Side-chain replacements in a minibinder against a DUF4325 protein

The target is a bacterial DUF4325 domain-containing protein.

Target sequence: MIYDIYSLIGENCMTPNDGQKIYHKIHPQLVAGRPVELDFSKVKIFASPFFNFAIGQLLRDIQPNELNCLLKVSNLNLVGQQVLKQVIENSKRYYSDDQIREAIDAVMREQAESV

Starting binder sequence: MTALERMRRVVRENEEEIERYLRMMKESDSREEFKAVLLDLLLAFAEELGLFEMSGEEIKEVSREFFRIYREMQ

Nothing here has been measured: every structure and every effect on binding is a prediction.

The first candidate makes the binder replacements R31W and A36V, both in helix 3. R31 only grazes target M108 and A112, while A36 rests on target F53. The pair is predicted to leave binding about unchanged, so the starting design remains the baseline. W31 covers target M108, Q111, A112 and V115, and V36 keeps F53, but the added coverage brings no evident benefit.

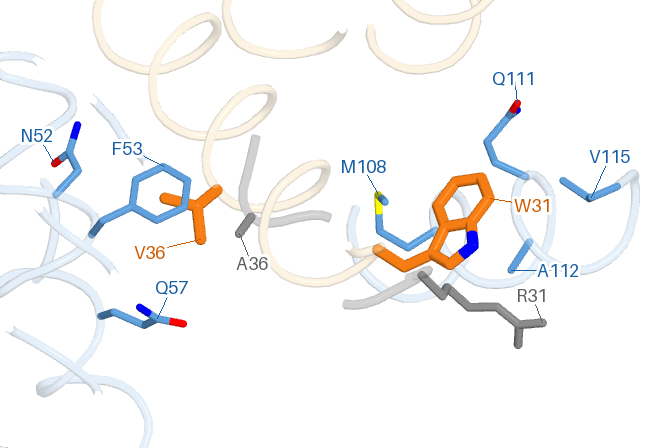
R31W and A36V near target F53, M108 and A112, with old side chains gray, new ones orange and target residues blue. Dashes in these pictures mark polar contacts in a single prediction; the text follows the consensus of the predictions, so the two can differ.

The next candidate combines R31L with L51F, in the loop after helix 3, where L51 brushes target I100. It is predicted to boost binding and becomes the baseline. L31 settles against target M108, A112 and V115, and F51 against I100. Better hydrophobic contact at either site could be responsible.

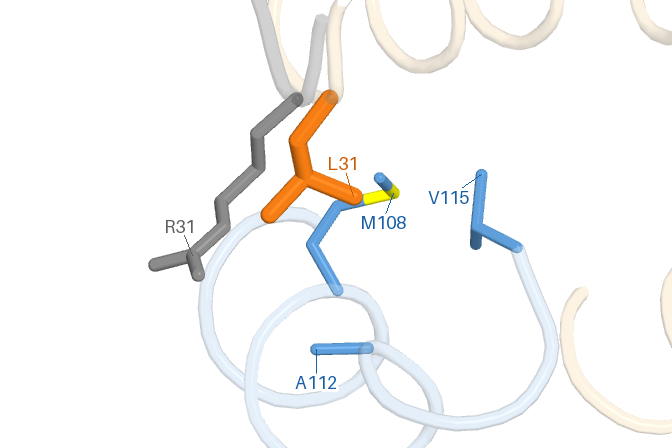
R31L beside target M108, A112 and V115.

F52S and S63V change a loop residue lying against target N90, R93, Y94 and I100, and a helix 4 residue touching target V107. The predicted loss is large, and neither is kept. The binder can no longer be placed reliably on the target. Removing the broad phenyl ring is a plausible cause, though V63 may contribute.

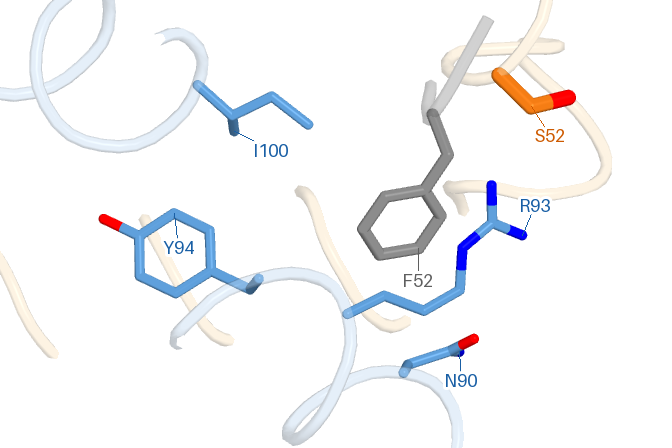
F52S laid onto the baseline's pose, near target N90, R93, Y94 and I100.

F52Q replaces the same ring, this time with R71N in helix 4, where R71 hydrogen bonds to target Q111 and S114. Together they are predicted to diminish binding, and the baseline stands. Q52 hydrogen bonds to target N90 and R93, and N71 to Q111, but the binder shifts and loses contact with target V115. Polar bonds seem a poor substitute for the ring's packing.

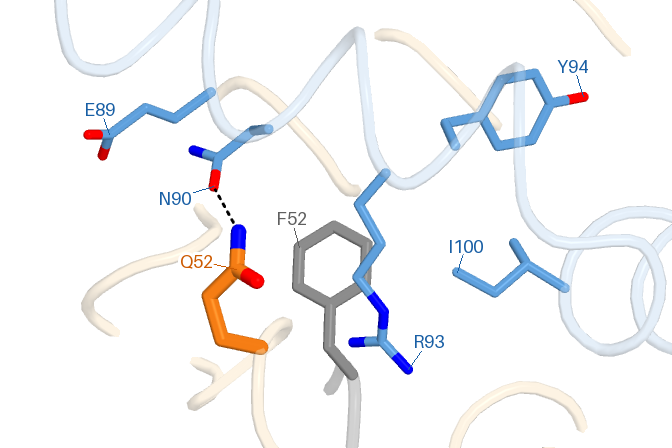
F52Q among target N90, R93, Y94 and I100.

M24F and S63A alter the helix 2 contact with target P16 and the helix 4 contact with target V107. A large predicted gain makes this the new baseline. F24 spans target T15, P16 and P49, and A63 retains V107. Binder Y21 also gains a hydrogen bond to target S48, and binder E32 a salt bridge to target R60. Aromatic rings stack well on proline, which may explain the gain, although the replacements are not tested separately.

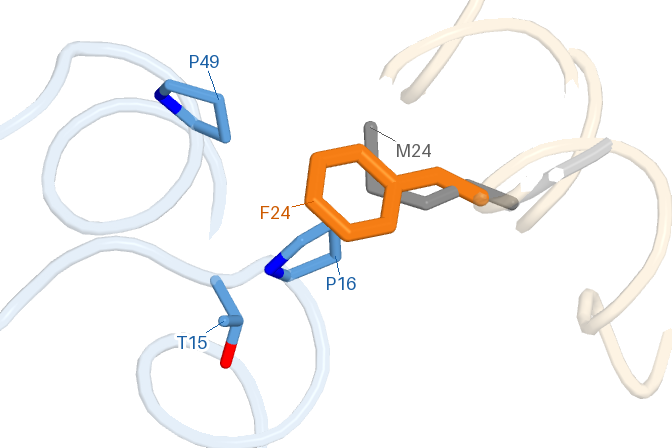
M24F beside target T15, P16 and P49.

F24W enlarges the ring on that proline patch, while F52Y adds a hydroxyl to the ring now touching target N90, R93 and I100. This is predicted to be very harmful, and both are dropped. W24 loses target T15, Y52 hydrogen bonds to N90, and the salt bridge to target R60 disappears. Either site may fit phenylalanine too closely to accept more bulk.

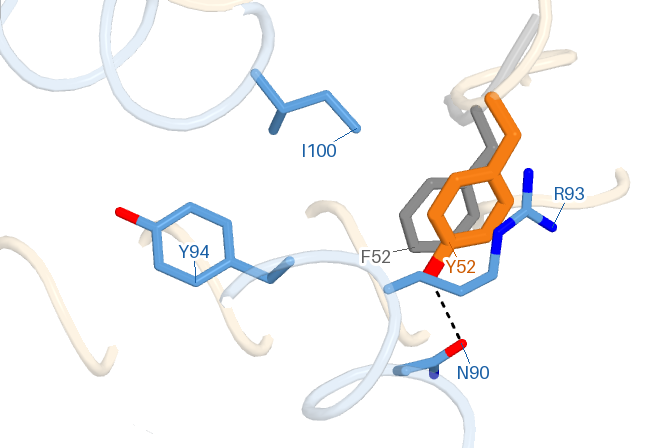
F52Y with target N90, R93, Y94 and I100.

F52Y appears again with L31P, replacing the leucine on target M108 and A112. The candidate is predicted to diminish binding sharply and is set aside. P31 hardly reaches M108, and while Y52 bonds to target N90, the backbone of binder L43 no longer does. Proline can disturb a helix, but the tyrosine shared with the previous candidate is also a suspect.

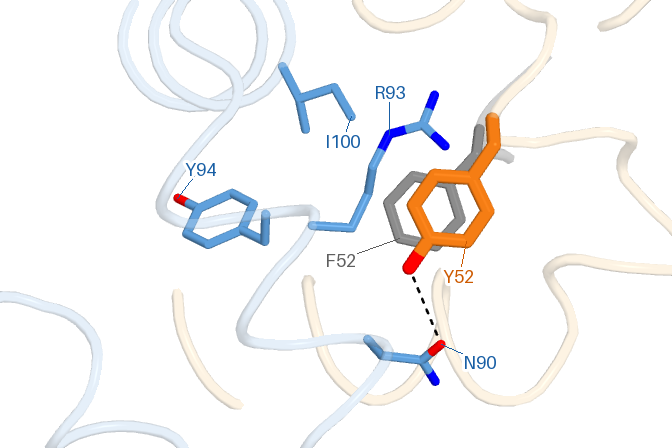
F52Y, as paired with L31P, near target N90, R93 and I100.

E32D and L43Q both lie in helix 3, where E32 pairs with target R60 and L43 holds target N90 through packing and a backbone hydrogen bond. The result is a predicted loss, leaving the baseline in place. D32 scarcely meets R60, probably because aspartate is too short, and Q43 touches N90 without the backbone bond.

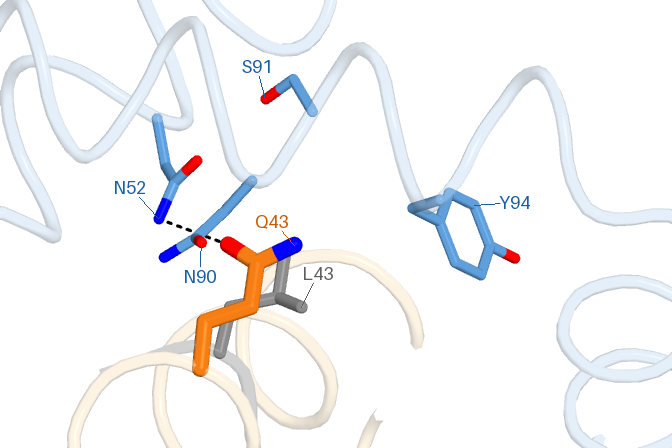
L43Q near target N52, N90, S91 and Y94.

A46S changes a helix 3 residue with no stable target contact, and I59V trims a helix 4 residue touching target I100, A103 and I104. The combination is predicted to be helpful and is carried forward. S46 just brushes target N90, while V59 keeps A103 and I104 and gives up I100. These contacts do not explain the improvement.

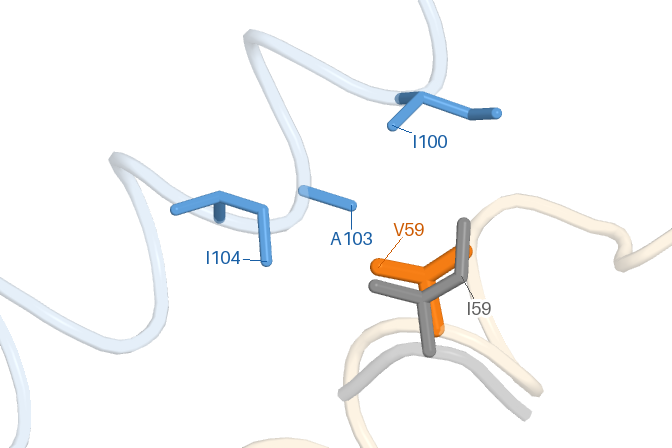
I59V beside target I100, A103 and I104.

In helix 3, L41F and A44N replace a leucine with no lasting target contact and an alanine that skims target S48. They are predicted to be harmful and are not adopted. Neither new side chain engages the target, and binder Y21 loses target S48 and P49. The larger residues may act indirectly by nudging the helices.

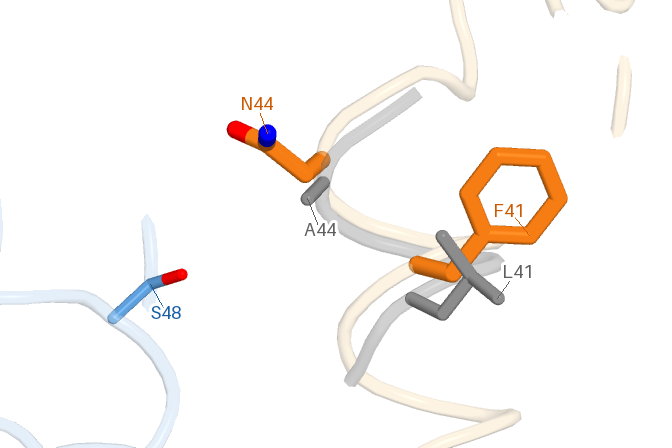
A44N and L41F with target S48.

Y21L and D40Q change residues in helices 2 and 3 that both hydrogen bond to target S48 and lie against P49, with D40 also touching N52. A large predicted loss keeps the baseline as it is. Q40 preserves its bond, but L21 falls out of contact, and binder F24 loses P49. Looser packing around the target's prolines may be the cause.

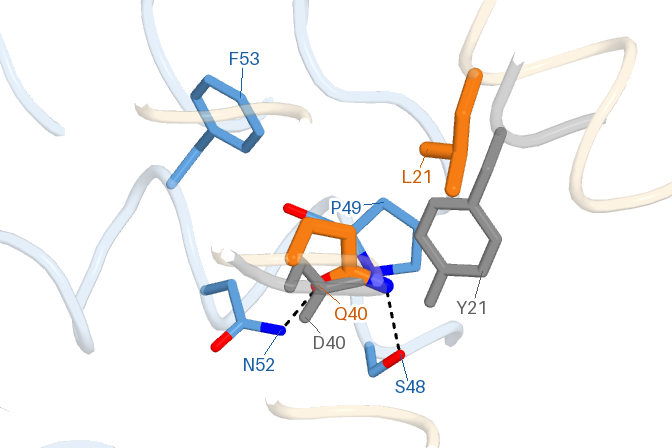
D40Q and Y21L near target S48, P49, N52 and F53.

Next come K35E and K60Q. K35, in helix 3, lies along target I104 and M108 and forms a salt bridge with D105; K60, in helix 4, rests on target A103 and V107. The pair is predicted to diminish binding and is discarded. Both new residues keep the packing, but E35 puts a negative charge beside D105, so repulsion is the likely problem.

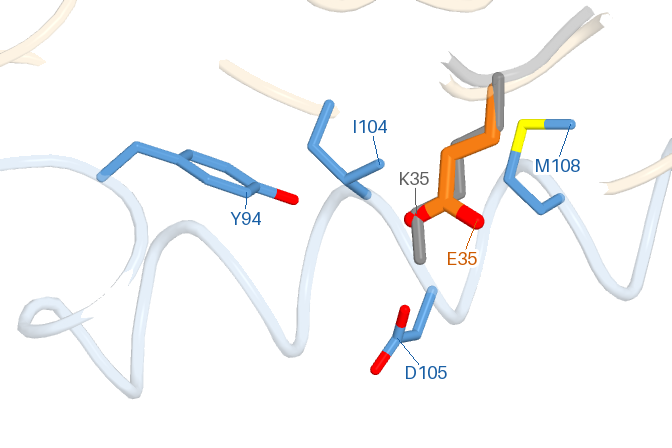
K35E among target Y94, I104, D105 and M108.

E15P changes a helix 2 residue with no consistent target contact. It comes with A36G, where A36 touches target F53 and bonds through its backbone to target N52. This candidate is predicted to boost binding and takes over as the baseline. P15 makes no stable contact, G36 only grazes N52 and F53, and binder Y21 loosens from target S48 and P49. The contacts offer no clear reason for the gain.

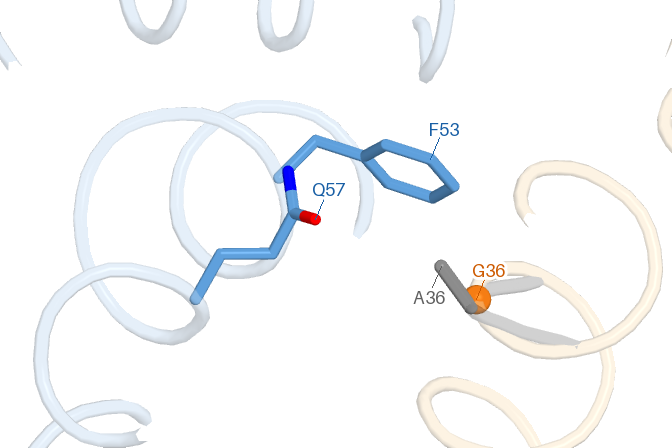
A36G beside target F53 and Q57.

L31P is now paired with K35R, changing the leucine on target M108 and A112 and the lysine bridging to target D105. The pair is predicted to be harmless, but does not displace the baseline. R35 keeps the salt bridge, and P31 has little contact. Position 31 thus seems tolerant, which points to F52Y in the earlier loss with L31P.

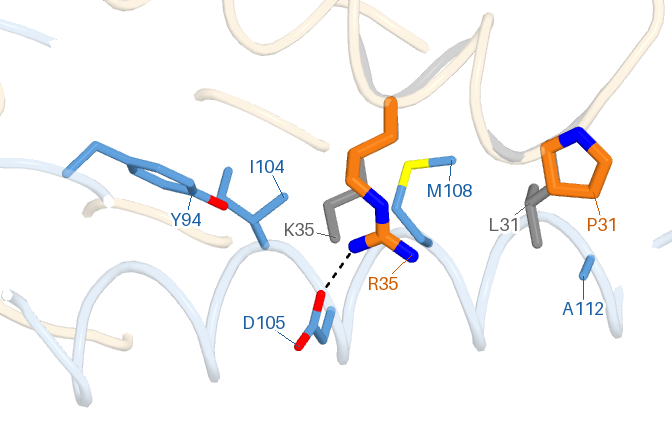
K35R and L31P near target D105, M108 and A112.

V37Y and F52M replace a helix 3 valine on target P16 and F53 and the loop ring, now on target N90, R93 and Y94. The predicted loss is severe, so the baseline holds. Y37 keeps only P16, and M52 has just a backbone bond to R93. A flexible hydrophobic chain may be unable to stand in for the ring, though Y37 could share the blame.

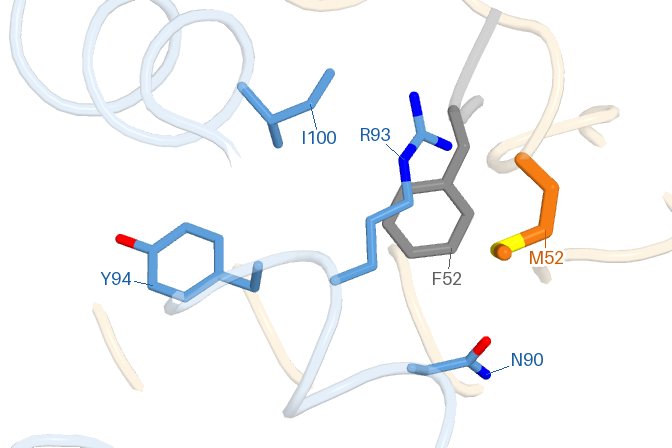
F52M with target N90, R93, Y94 and I100.

L31I reshapes the leucine on target M108 and A112, while R64K changes a helix 4 arginine that touches target V107 and pairs with E110. Predicted binding is essentially the same, and the baseline is retained. Both new residues reproduce the old contacts, as their similar chemistry would suggest. The bridge from binder E32 to target R60 disappears without apparent cost.

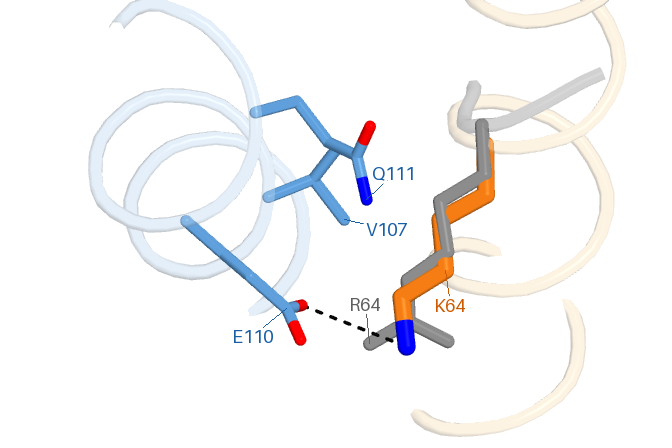
R64K beside target V107, E110 and Q111.

K35R returns alongside F52K, changing the partner of target D105 and the ring on target N90, R93 and Y94. This candidate is predicted to be strongly harmful and is dropped. R35 still pairs with D105, but K52 barely reaches R93. Since K35R was tolerated before, the likelier cause is trading the ring for a positive charge near a target arginine.

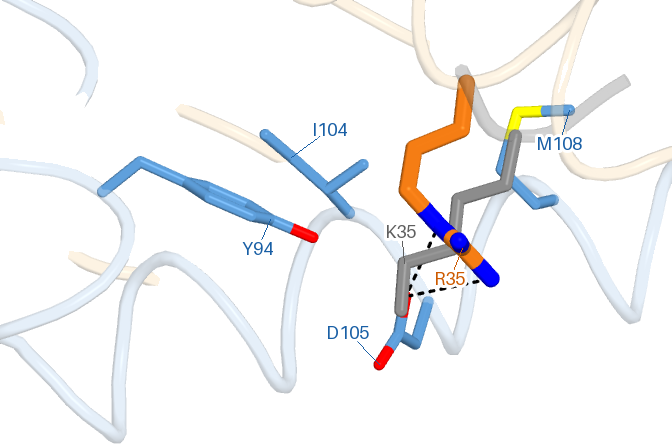
K35R among target Y94, I104, D105 and M108.

F24M and F51L restore starting residues, removing the rings on target T15, P16 and P49 and on target I100. The reversal is predicted to diminish binding greatly, so both phenylalanines stay. M24 holds only P49, and L51 merely brushes I100. This suggests that at least one of these rings contributed to the earlier gains.

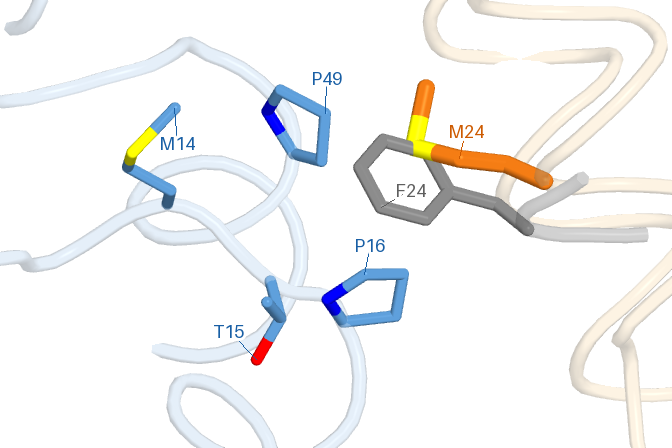
F24M near target M14, T15, P16 and P49.

Y21F removes the hydroxyl from a residue now only skimming target S48 and P49, and S55D adds charge at a loop position in faint contact with target Q99. A large predicted loss follows, and neither is kept. Neither new residue holds a target contact, while binder V37 loses target P16 and F53, and binder L43 its bond to target N90. Such light original contacts hardly explain the effect, which may be indirect.

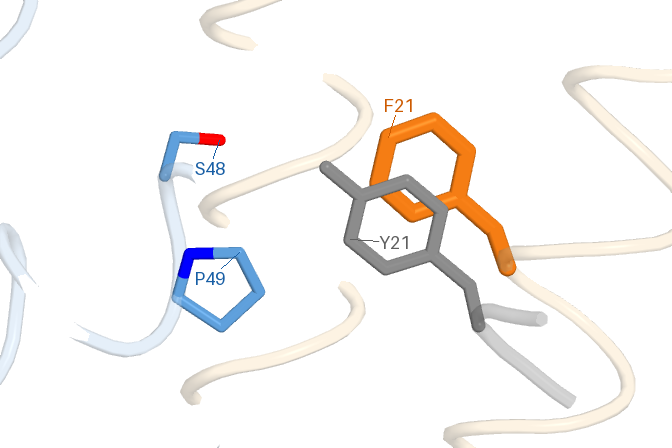
Y21F beside target S48 and P49.

The best design overall carries E15P, M24F, R31L, A36G, A46S, L51F, I59V and S63A. It shows a large predicted gain over the start, and its interface is modelled with confidence.

Final binder sequence: MTALERMRRVVRENPEEIERYLRFMKESDSLEEFKGVLLDLLLAFSEELGFFEMSGEEVKEVAREFFRIYREMQ

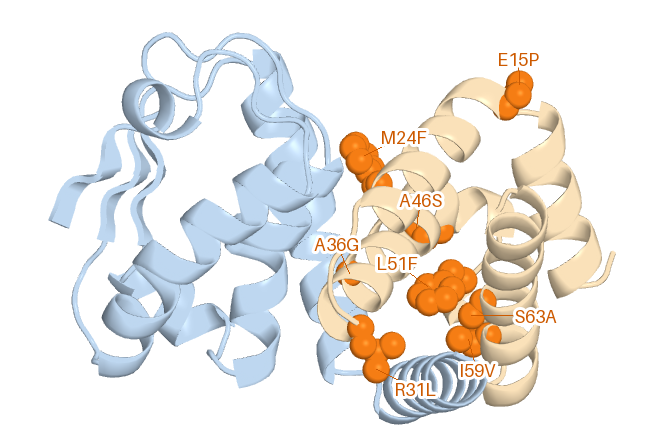
The final complex, with the target pale blue, the binder pale orange and side chains that differ from the start as orange spheres.

For this target, the predictions favor phenylalanine at binder position 52, against target N90, R93 and Y94; at 24, over target T15, P16 and P49; and at 51, on target I100. The case is strongest at 52, where every candidate with a replacement brings a predicted loss. Around these rings, the model places hydrophobic binder residues V37, L39 and L43 on target F53, Y94 and N90, respectively, and binder V59, A63 and F67 along the target helix bearing A103, I104, V107 and M108.

Among polar contacts, the predictions favor a positive residue at binder position 35 facing target D105, and accept arginine or lysine at 64 facing target E110. The best design also keeps binder Y21, along with hydrogen bonds from binder D40 to target S48 and binder R71 to target Q111. Binder position 31 appears permissive. Because replacements come in pairs, individual blame is uncertain, but the predictions argue against replacing binder F52 or Y21, putting a negative charge at 35, using tryptophan at 24, or adding bulk at 37, 41 and 44.